The target was a PrpF domain-containing protein from Streptomyces, possibly a single domain of it. Its site comprised a long strand and loop at the C-terminus, together with neighbouring strands and loops.

Target sequence: MTTGDTVLCVPEPRRDAYTLHFLRPPTAPGTLPTGRPVDLLDGTPVSLVRYGNPYVFVDARHLPGENLRERLEGLRAHAARLLGHPPHSALPKIAAFTAGPGGIAVRALTVGGWHPRLALTGAAALAAAGALEGTVVPPVEGEVRTPGGTVTVSTGPDRVRVHHKRAELLERLVLPWRVHATA

Starting minibinder, 91 residues: QFFFNDGGSLEVDIKRLIDDDKEFNVKIKNDGNTVEVYGDGEKLKIKYIDDDDDDKEVLFEAEVDIDEDQSTEEILDDIKKAIKEAVKKAN

Predicted complex (target, then binder):
Amino acid sequence: MTTGDTVLCVPEPRRDAYTLHFLRPPTAPGTLPTGRPVDLLDGTPVSLVRYGNPYVFVDARHLPGENLRERLEGLRAHAARLLGHPPHSALPKIAAFTAGPGGIAVRALTVGGWHPRLALTGAAALAAAGALEGTVVPPVEGEVRTPGGTVTVSTGPDRVRVHHKRAELLERLVLPWRVHATA
Amino acid sequence: QFFFNDGGSLEVDIKRLIDDDKEFNVKIKNDGNTVEVYGDGEKLKIKYIDDDDDDKEVLFEAEVDIDEDQSTEEILDDIKKAIKEAVKKAN
Repeated sequence: MTTGDTVLCVPEPRRDAYTLHFLRPPTAPGTLPTGRPVDLLDGTPVSLVRYGNPYVFVDARHLPGENLRERLEGLRAHAARLLGHPPHSALPKIAAFTAGPGGIAVRALTVGGWHPRLALTGAAALAAAGALEGTVVPPVEGEVRTPGGTVTVSTGPDRVRVHHKRAELLERLVLPWRVHATA
Repeated sequence: QFFFNDGGSLEVDIKRLIDDDKEFNVKIKNDGNTVEVYGDGEKLKIKYIDDDDDDKEVLFEAEVDIDEDQSTEEILDDIKKAIKEAVKKAN
């Protein structure tokens, strides 16, 4: 994620949970790095979305059969070439989704395998993609199912929110700041 | 011969997001000026800026590359080192 975009961390009534506000309109320039809501990669319709980190989203119905992970990595690698990412880069990321009356389920790759849930930036990018007309991702509001549980998103004209993110404090530092010593 | 503290101290909270392997939240606060940054499991970039609305001045910045093979403890140590070095340089 590039630094420079503001993310507000707002505590929820539950002490160990936060709502993260990504203060960037989903329609902001550059959210579609190709300028197109759908791109065909090896005949497969995908959406390339940059909302923080770049993501590739693909409807799993276009990837029937076995070896889903291998097929996703192929699409990811194609997208990387299209977007000009170096061969060793982990970017763009990729996730497959299924959508239906019961809502949306998402499965993302990470280096070395399947992500156990969905990364924060993936949830934000998914919500942004759903807010843009014409992407492969339908509107997303509320719970998104992942292998390891749910993630909850909401969108507005000026931001994406990711709800119920839990965090634990690992370390607190207190550092001298702009201290002047004279001898 | 006087010692005095012009800006006081930075309070830095480093948090791990519980349901994400390599995602970290870093909050840096001094006297009402707060920056909060999230790493995405590959890179954590921090820019601590002056909240003056005329020109945003970068007071210090740090960058930590996160390797999928690193333990949480190793990443935490890298984050601490990077912030301490950047703050020392900016002081």

All structures and binding outcomes here were computed, and no affinity was measured. In the starting model, the binder's first strand paired with the target's C-terminal strand through backbone hydrogen bonds, and several binder side chains gathered around target W177. Each round made substitutions in the template, the best binder so far, and was compared with it.

Round 1 introduced F2W and F3L in the binder's N-terminal loop, where F2 had no lasting contact and F3 grazed target H180. The modelled interaction was essentially unchanged. Both new residues only brushed the target's tail, probably too loosely to matter.

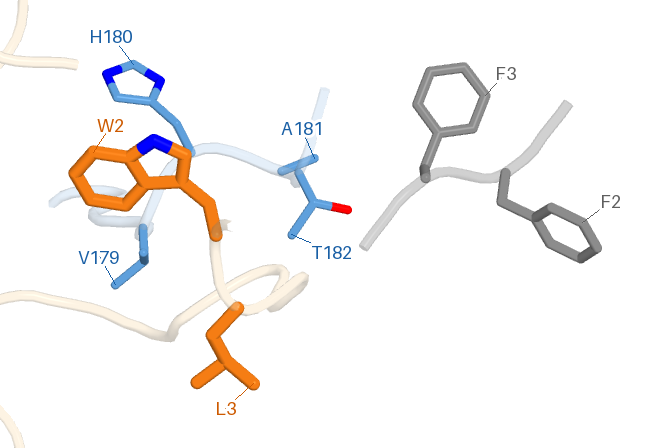
F2W and F3L near target V179 to T182, with the old binder overlaid on the new pose, old side chains gray, new ones orange and target residues blue. Dashes in these pictures mark polar contacts in a single prediction; some don't hold up in repeat predictions, and the text doesn't count them.

In round 2, K80N replaced a helix lysine that formed a salt bridge with target E171. Predicted binding stayed level. N80 hydrogen-bonded to E171 and lay against target L173, which may have offset the lost charge pair.

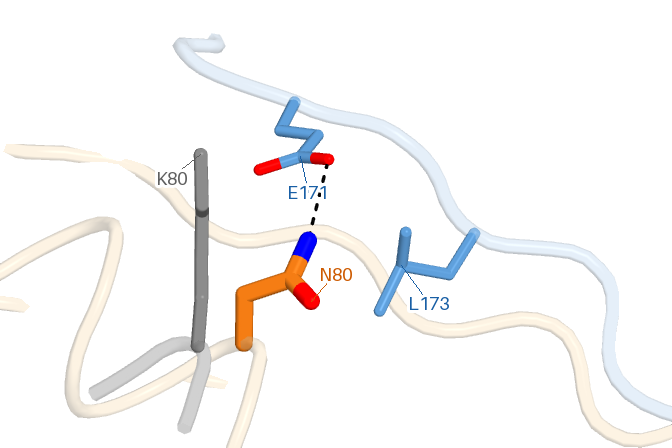
K80N beside target E171 and L173.

Round 3 tested A90Y at a helix alanine resting on target W177. The variant was expected to bind about as well as the template. The tyrosine hardly reached W177, suggesting that its extra bulk went unused.

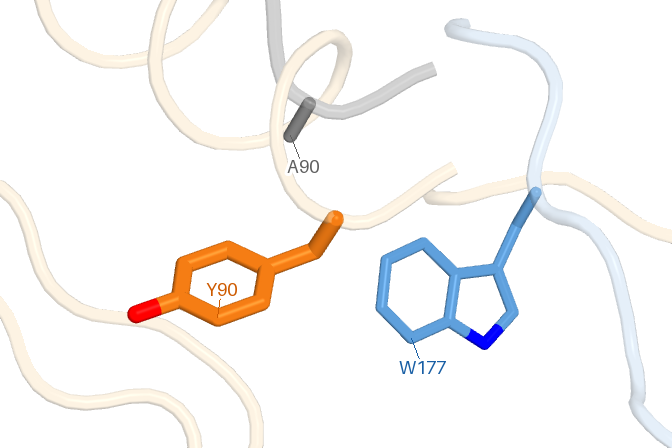
Binder A90Y beside target W177.

Round 4 made L10M in the first strand, where leucine paired with the backbone of target L175 and touched W177. The modelled interaction held steady. Methionine, also hydrophobic and similar in size, preserved both contacts.

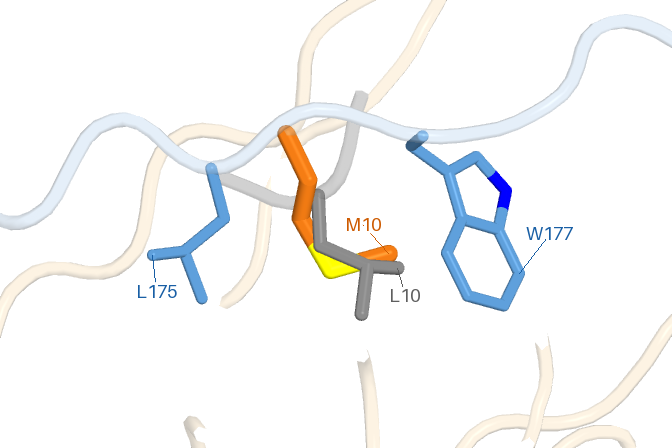
L10M with target L175 and W177.

Round 5 combined F2V, at the loose N-terminus, with D13M, at a first-strand aspartate that touched target L169 and formed a salt bridge with R172. No appreciable change in binding was predicted. V2 grazed target T182, and M13 kept the L169 contact. Binder E11 took over the bridge to R172, perhaps compensating.

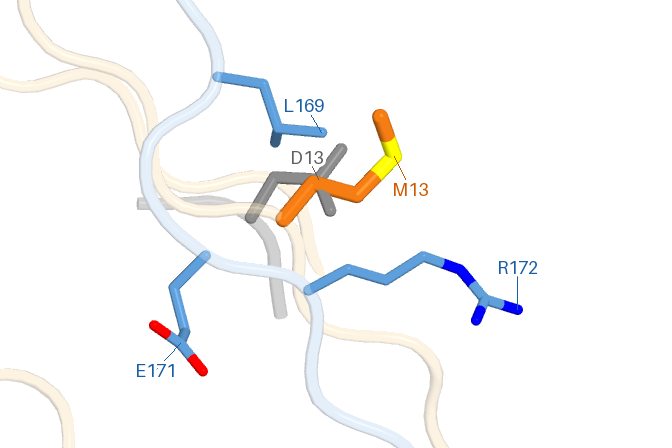
D13M among target L169, E171 and R172.

In round 6, N91Y altered the binder's last residue, which touched target W177 and hydrogen-bonded to the backbone of P176 and R178. Predicted affinity remained similar. Y91 lay against P176 and W177, while binder A90 gained a backbone hydrogen bond to R178, apparently an even exchange.

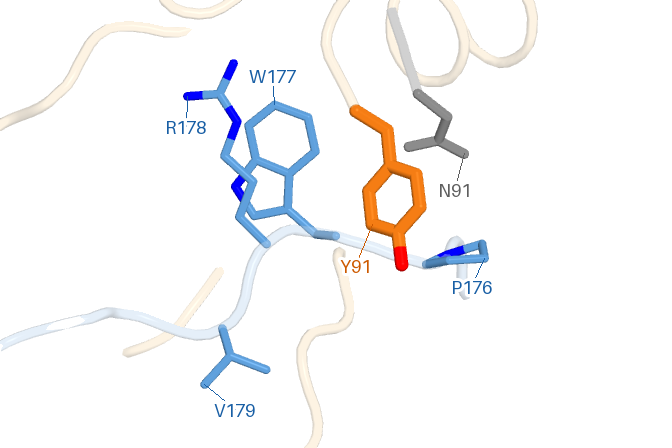
N91Y alongside target P176 to V179.

Round 7 placed I83P in the helix, at a residue in marginal contact with target L175. This was expected to be a far weaker binder. No reliable bound arrangement emerged. Proline lacks the backbone NH used in helical hydrogen bonds, so it may have disrupted the binder's own fold.

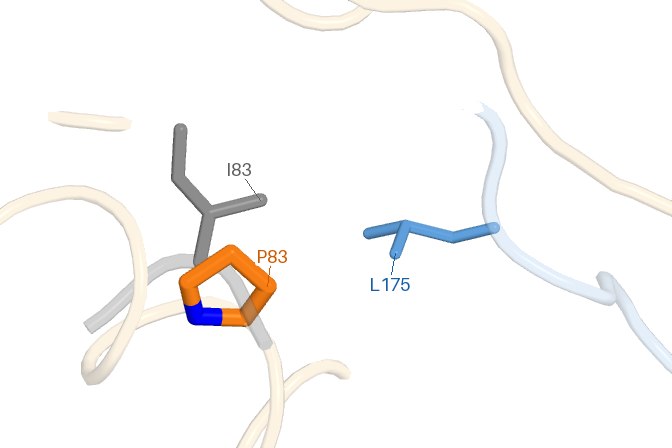
I83P near target L175, with the variant overlaid on the earlier pose.

Round 8 introduced E42P at a loop glutamate that skimmed target A90 and L91. The modelled interaction got stronger, and the variant became the template. P42 settled against L91, while binder E36 and D40 gained hydrogen bonds to the backbones of target V7 and T121, respectively. Proline plausibly offered a better nonpolar surface and steadied the loop.

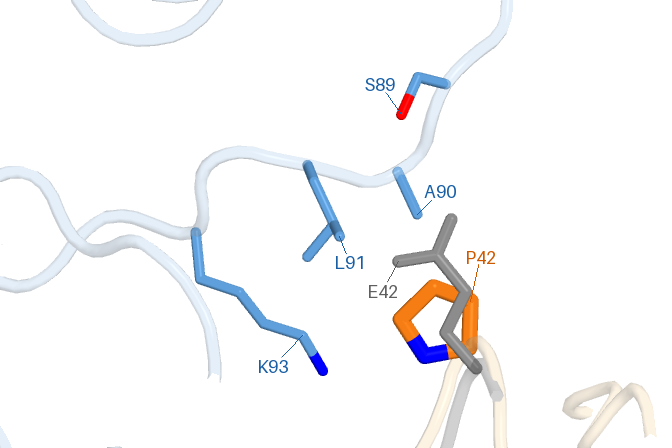
E42P beside target S89, A90, L91 and K93.

Round 9 paired R16K with E36D. In the first strand, R16 made backbone and salt-bridge contacts with target E168 and touched L170; in the third, E36 hydrogen-bonded to target V7 and C9. The pair was expected to give a stronger binder and was carried forward. K16 kept the backbone pairing but lost the bridge. D36 retained the bond to C9 and lay against target V7 and L8, while binder N25 and Y38 reached target C9 and L20, respectively. The shorter aspartate may have allowed a closer fit, but neither substitution was tested alone.

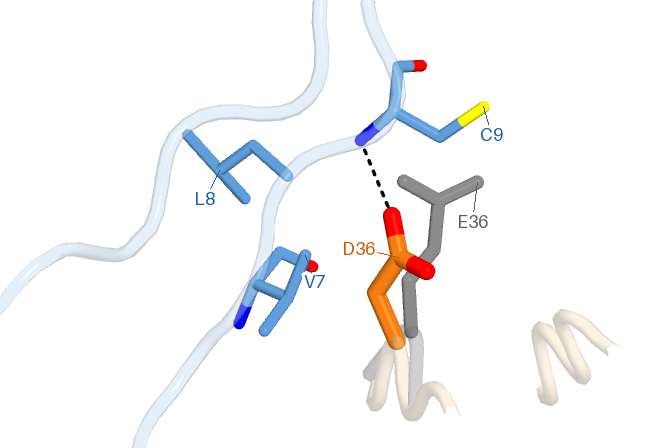
E36D alongside target V7, L8 and C9.

In round 10, L17F replaced a first-strand leucine lying against target L120, K165 and A167. The modelled interaction became much stronger, making this the new template. F17 retained K165 and A167 and reached target C9 and L20 in place of L120. The larger aromatic side chain probably filled this mostly nonpolar space better.

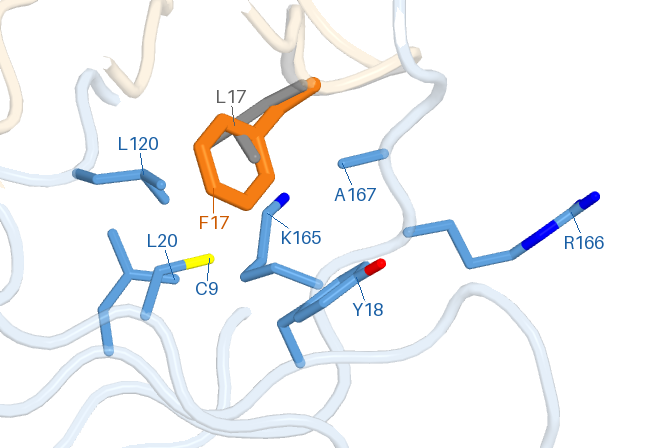
L17F among target C9, L20, L120, K165 and A167.

Round 11 made two helix substitutions, L76H and A90D. Binder L76 had rested on target L170, and binder A90 had contacted target W177 and R178. Predicted binding hardly moved, and the template was retained. H76 kept L170 and hydrogen-bonded to target E171, while D90 hydrogen-bonded to W177. Packing elsewhere was both gained and lost, possibly cancelling out.

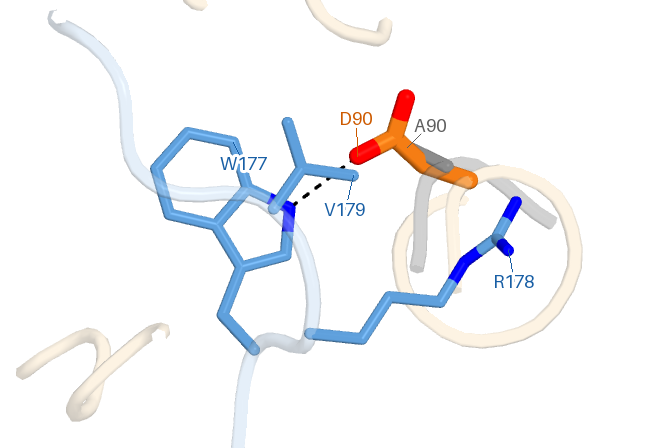
Binder A90D near target W177, R178 and V179.

Round 12 tested K15R at a first-strand lysine lying across target Y18, A167, E168 and L169. A weaker binder was expected. R15 hydrogen-bonded to Y18 but left A167 and brought its positive charge near target R172. Poorer packing or repulsion may have outweighed the new bond.

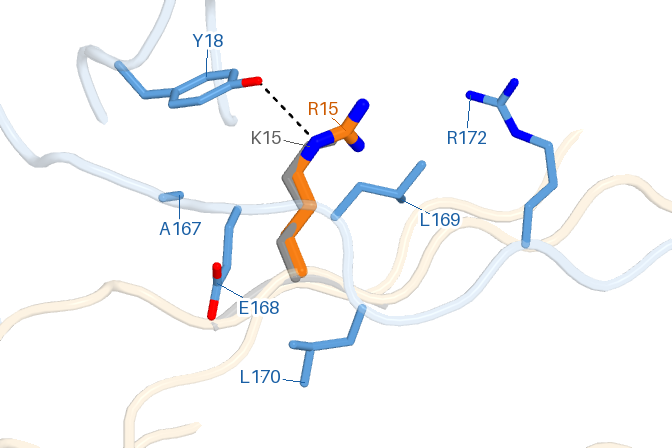
K15R with target Y18, A167 to L170 and R172.

In round 13, D20T changed a loop aspartate that hydrogen-bonded to target H115. The modelled interaction weakened. T20 instead touched target R117, and binder D19 lost its salt bridge with target K165. A negative charge probably suited this basic patch better.

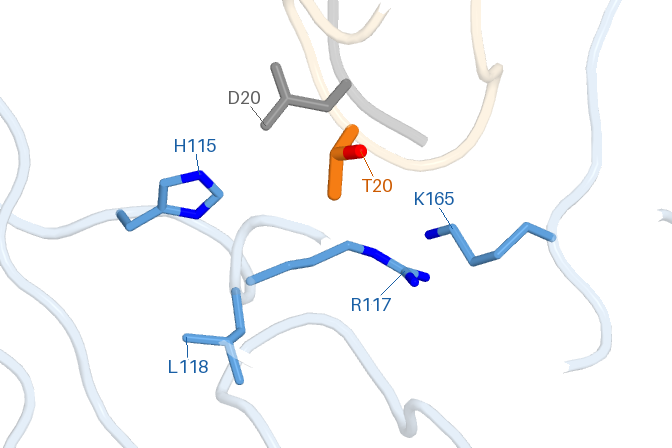
D20T among target H115, R117, L118 and K165.

Round 14 changed four strands through E11I, K27R, Y38I and K45Y. E11 had grazed target L173 and K27 target C9; Y38 had lain against target V7, L20, F22, L120 and T121, whereas K45 had no stable partner. The result was expected to be a stronger binder and became the template. I11 met target R172 and V174, R27 hydrogen-bonded to the C9 backbone, I38 kept V7, F22 and L120, and Y45 reached target T2 and T3. Binder E23 replaced D19 in bridging to target K165. Engaging three underused positions may have helped, although their contributions could not be separated.

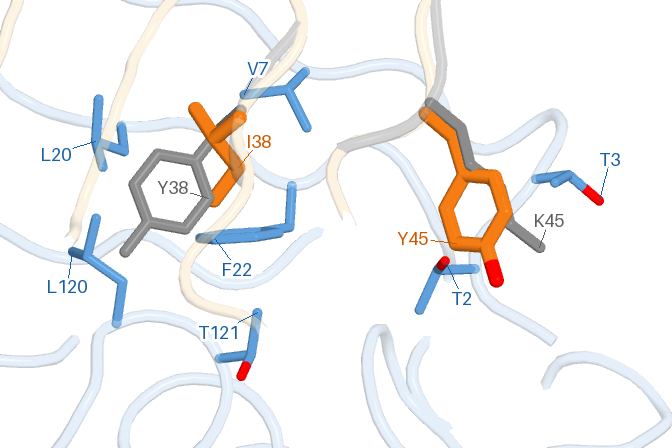
Y38I and K45Y with target T2, T3, V7, F22 and L120.

Round 15 combined F3L, K15R, F17I and L59I. F3 had brushed the target's tail, K15 had lain along target A167 to L169, F17 against target L20, L120, K165 and A167, and fifth-strand L59 on target W177. The modelled interaction got weaker. R15 and I59 kept their partners, but L3 had no lasting contact, I17 made only glancing ones, and binder E23 lost its bridge to K165. Removing the ring at position 17 was a plausible cause, though K15R had also been unfavorable alone.

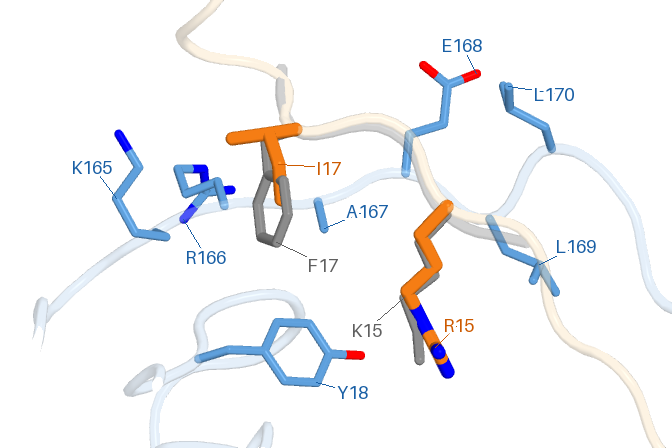
K15R and F17I alongside target Y18 and K165 to L170.

In round 16, G41N replaced a loop glycine whose backbone hydrogen-bonded to target N53 and K93. Expected affinity was about the same, so the template stood. N41 bonded to both partners, and its side chain apparently brought no net benefit.

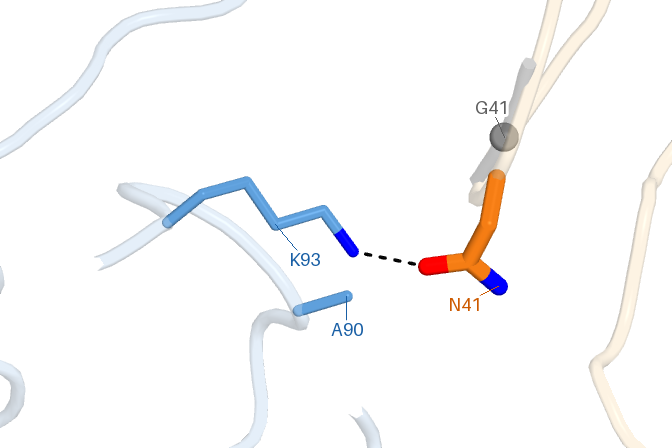
G41N near target A90 and K93.

Round 17 introduced F17L, D36L, P42L and E68S. F17 had occupied the space by target L20 and L120, and D36 had bonded to target C9. In the loops, P42 had touched target A90 and L91, and E68 target T110 and V111. This variant was expected to be a much weaker binder. L36 still engaged target V7 and C9, but L17 made only faint contacts, L42 and S68 held none, and binder E23 lost its bridge to target K165. Losing F17 and P42, each favorable when introduced alone, probably contributed.

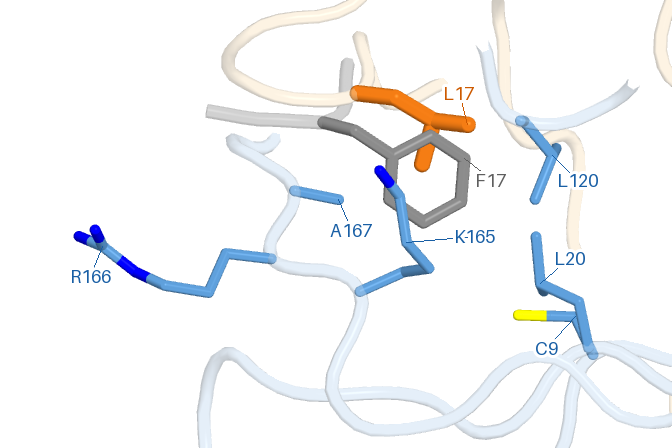
F17L among target C9, L20, L120 and K165 to A167.

The best design came from round 14 and carried E11I, R16K, L17F, K27R, E36D, Y38I, E42P and K45Y. It was expected to be a far stronger binder than the starting design, and its interface was modelled with confidence.

Final sequence: QFFFNDGGSLIVDIKKFIDDDKEFNVRIKNDGNTVDVIGDGPKLYIKYIDDDDDDKEVLFEAEVDIDEDQSTEEILDDIKKAIKEAVKKAN

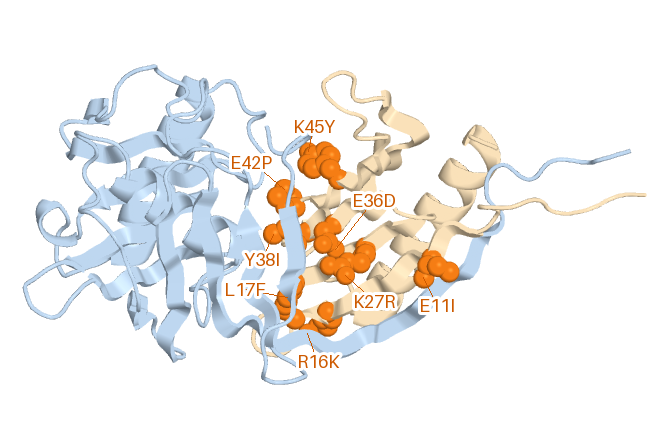
The final complex, with the target pale blue, the binder pale orange and side chains differing from the start as orange spheres.

Overall, the predictions favored a binder whose residues 8 to 18 paired with the backbone of target R166 to W177, with binder L10, L59, F60 and V87 providing nonpolar cover for W177. The clearest preferences in the binder were phenylalanine at 17, facing target L20 and A167; proline at 42, against target L91; lysine over arginine at 15; and aspartate over threonine at 20, with an acidic partner nearby for target K165. Isoleucines at 11 and 38, lysine at 16, arginine at 27, aspartate at 36 and tyrosine at 45 were supported only in combination. Larger aromatic residues at either end of the binder brought no predicted gain. The models argued against smaller aliphatic residues at 17, removing negative charge beside the target's basic patch, and proline within the helix.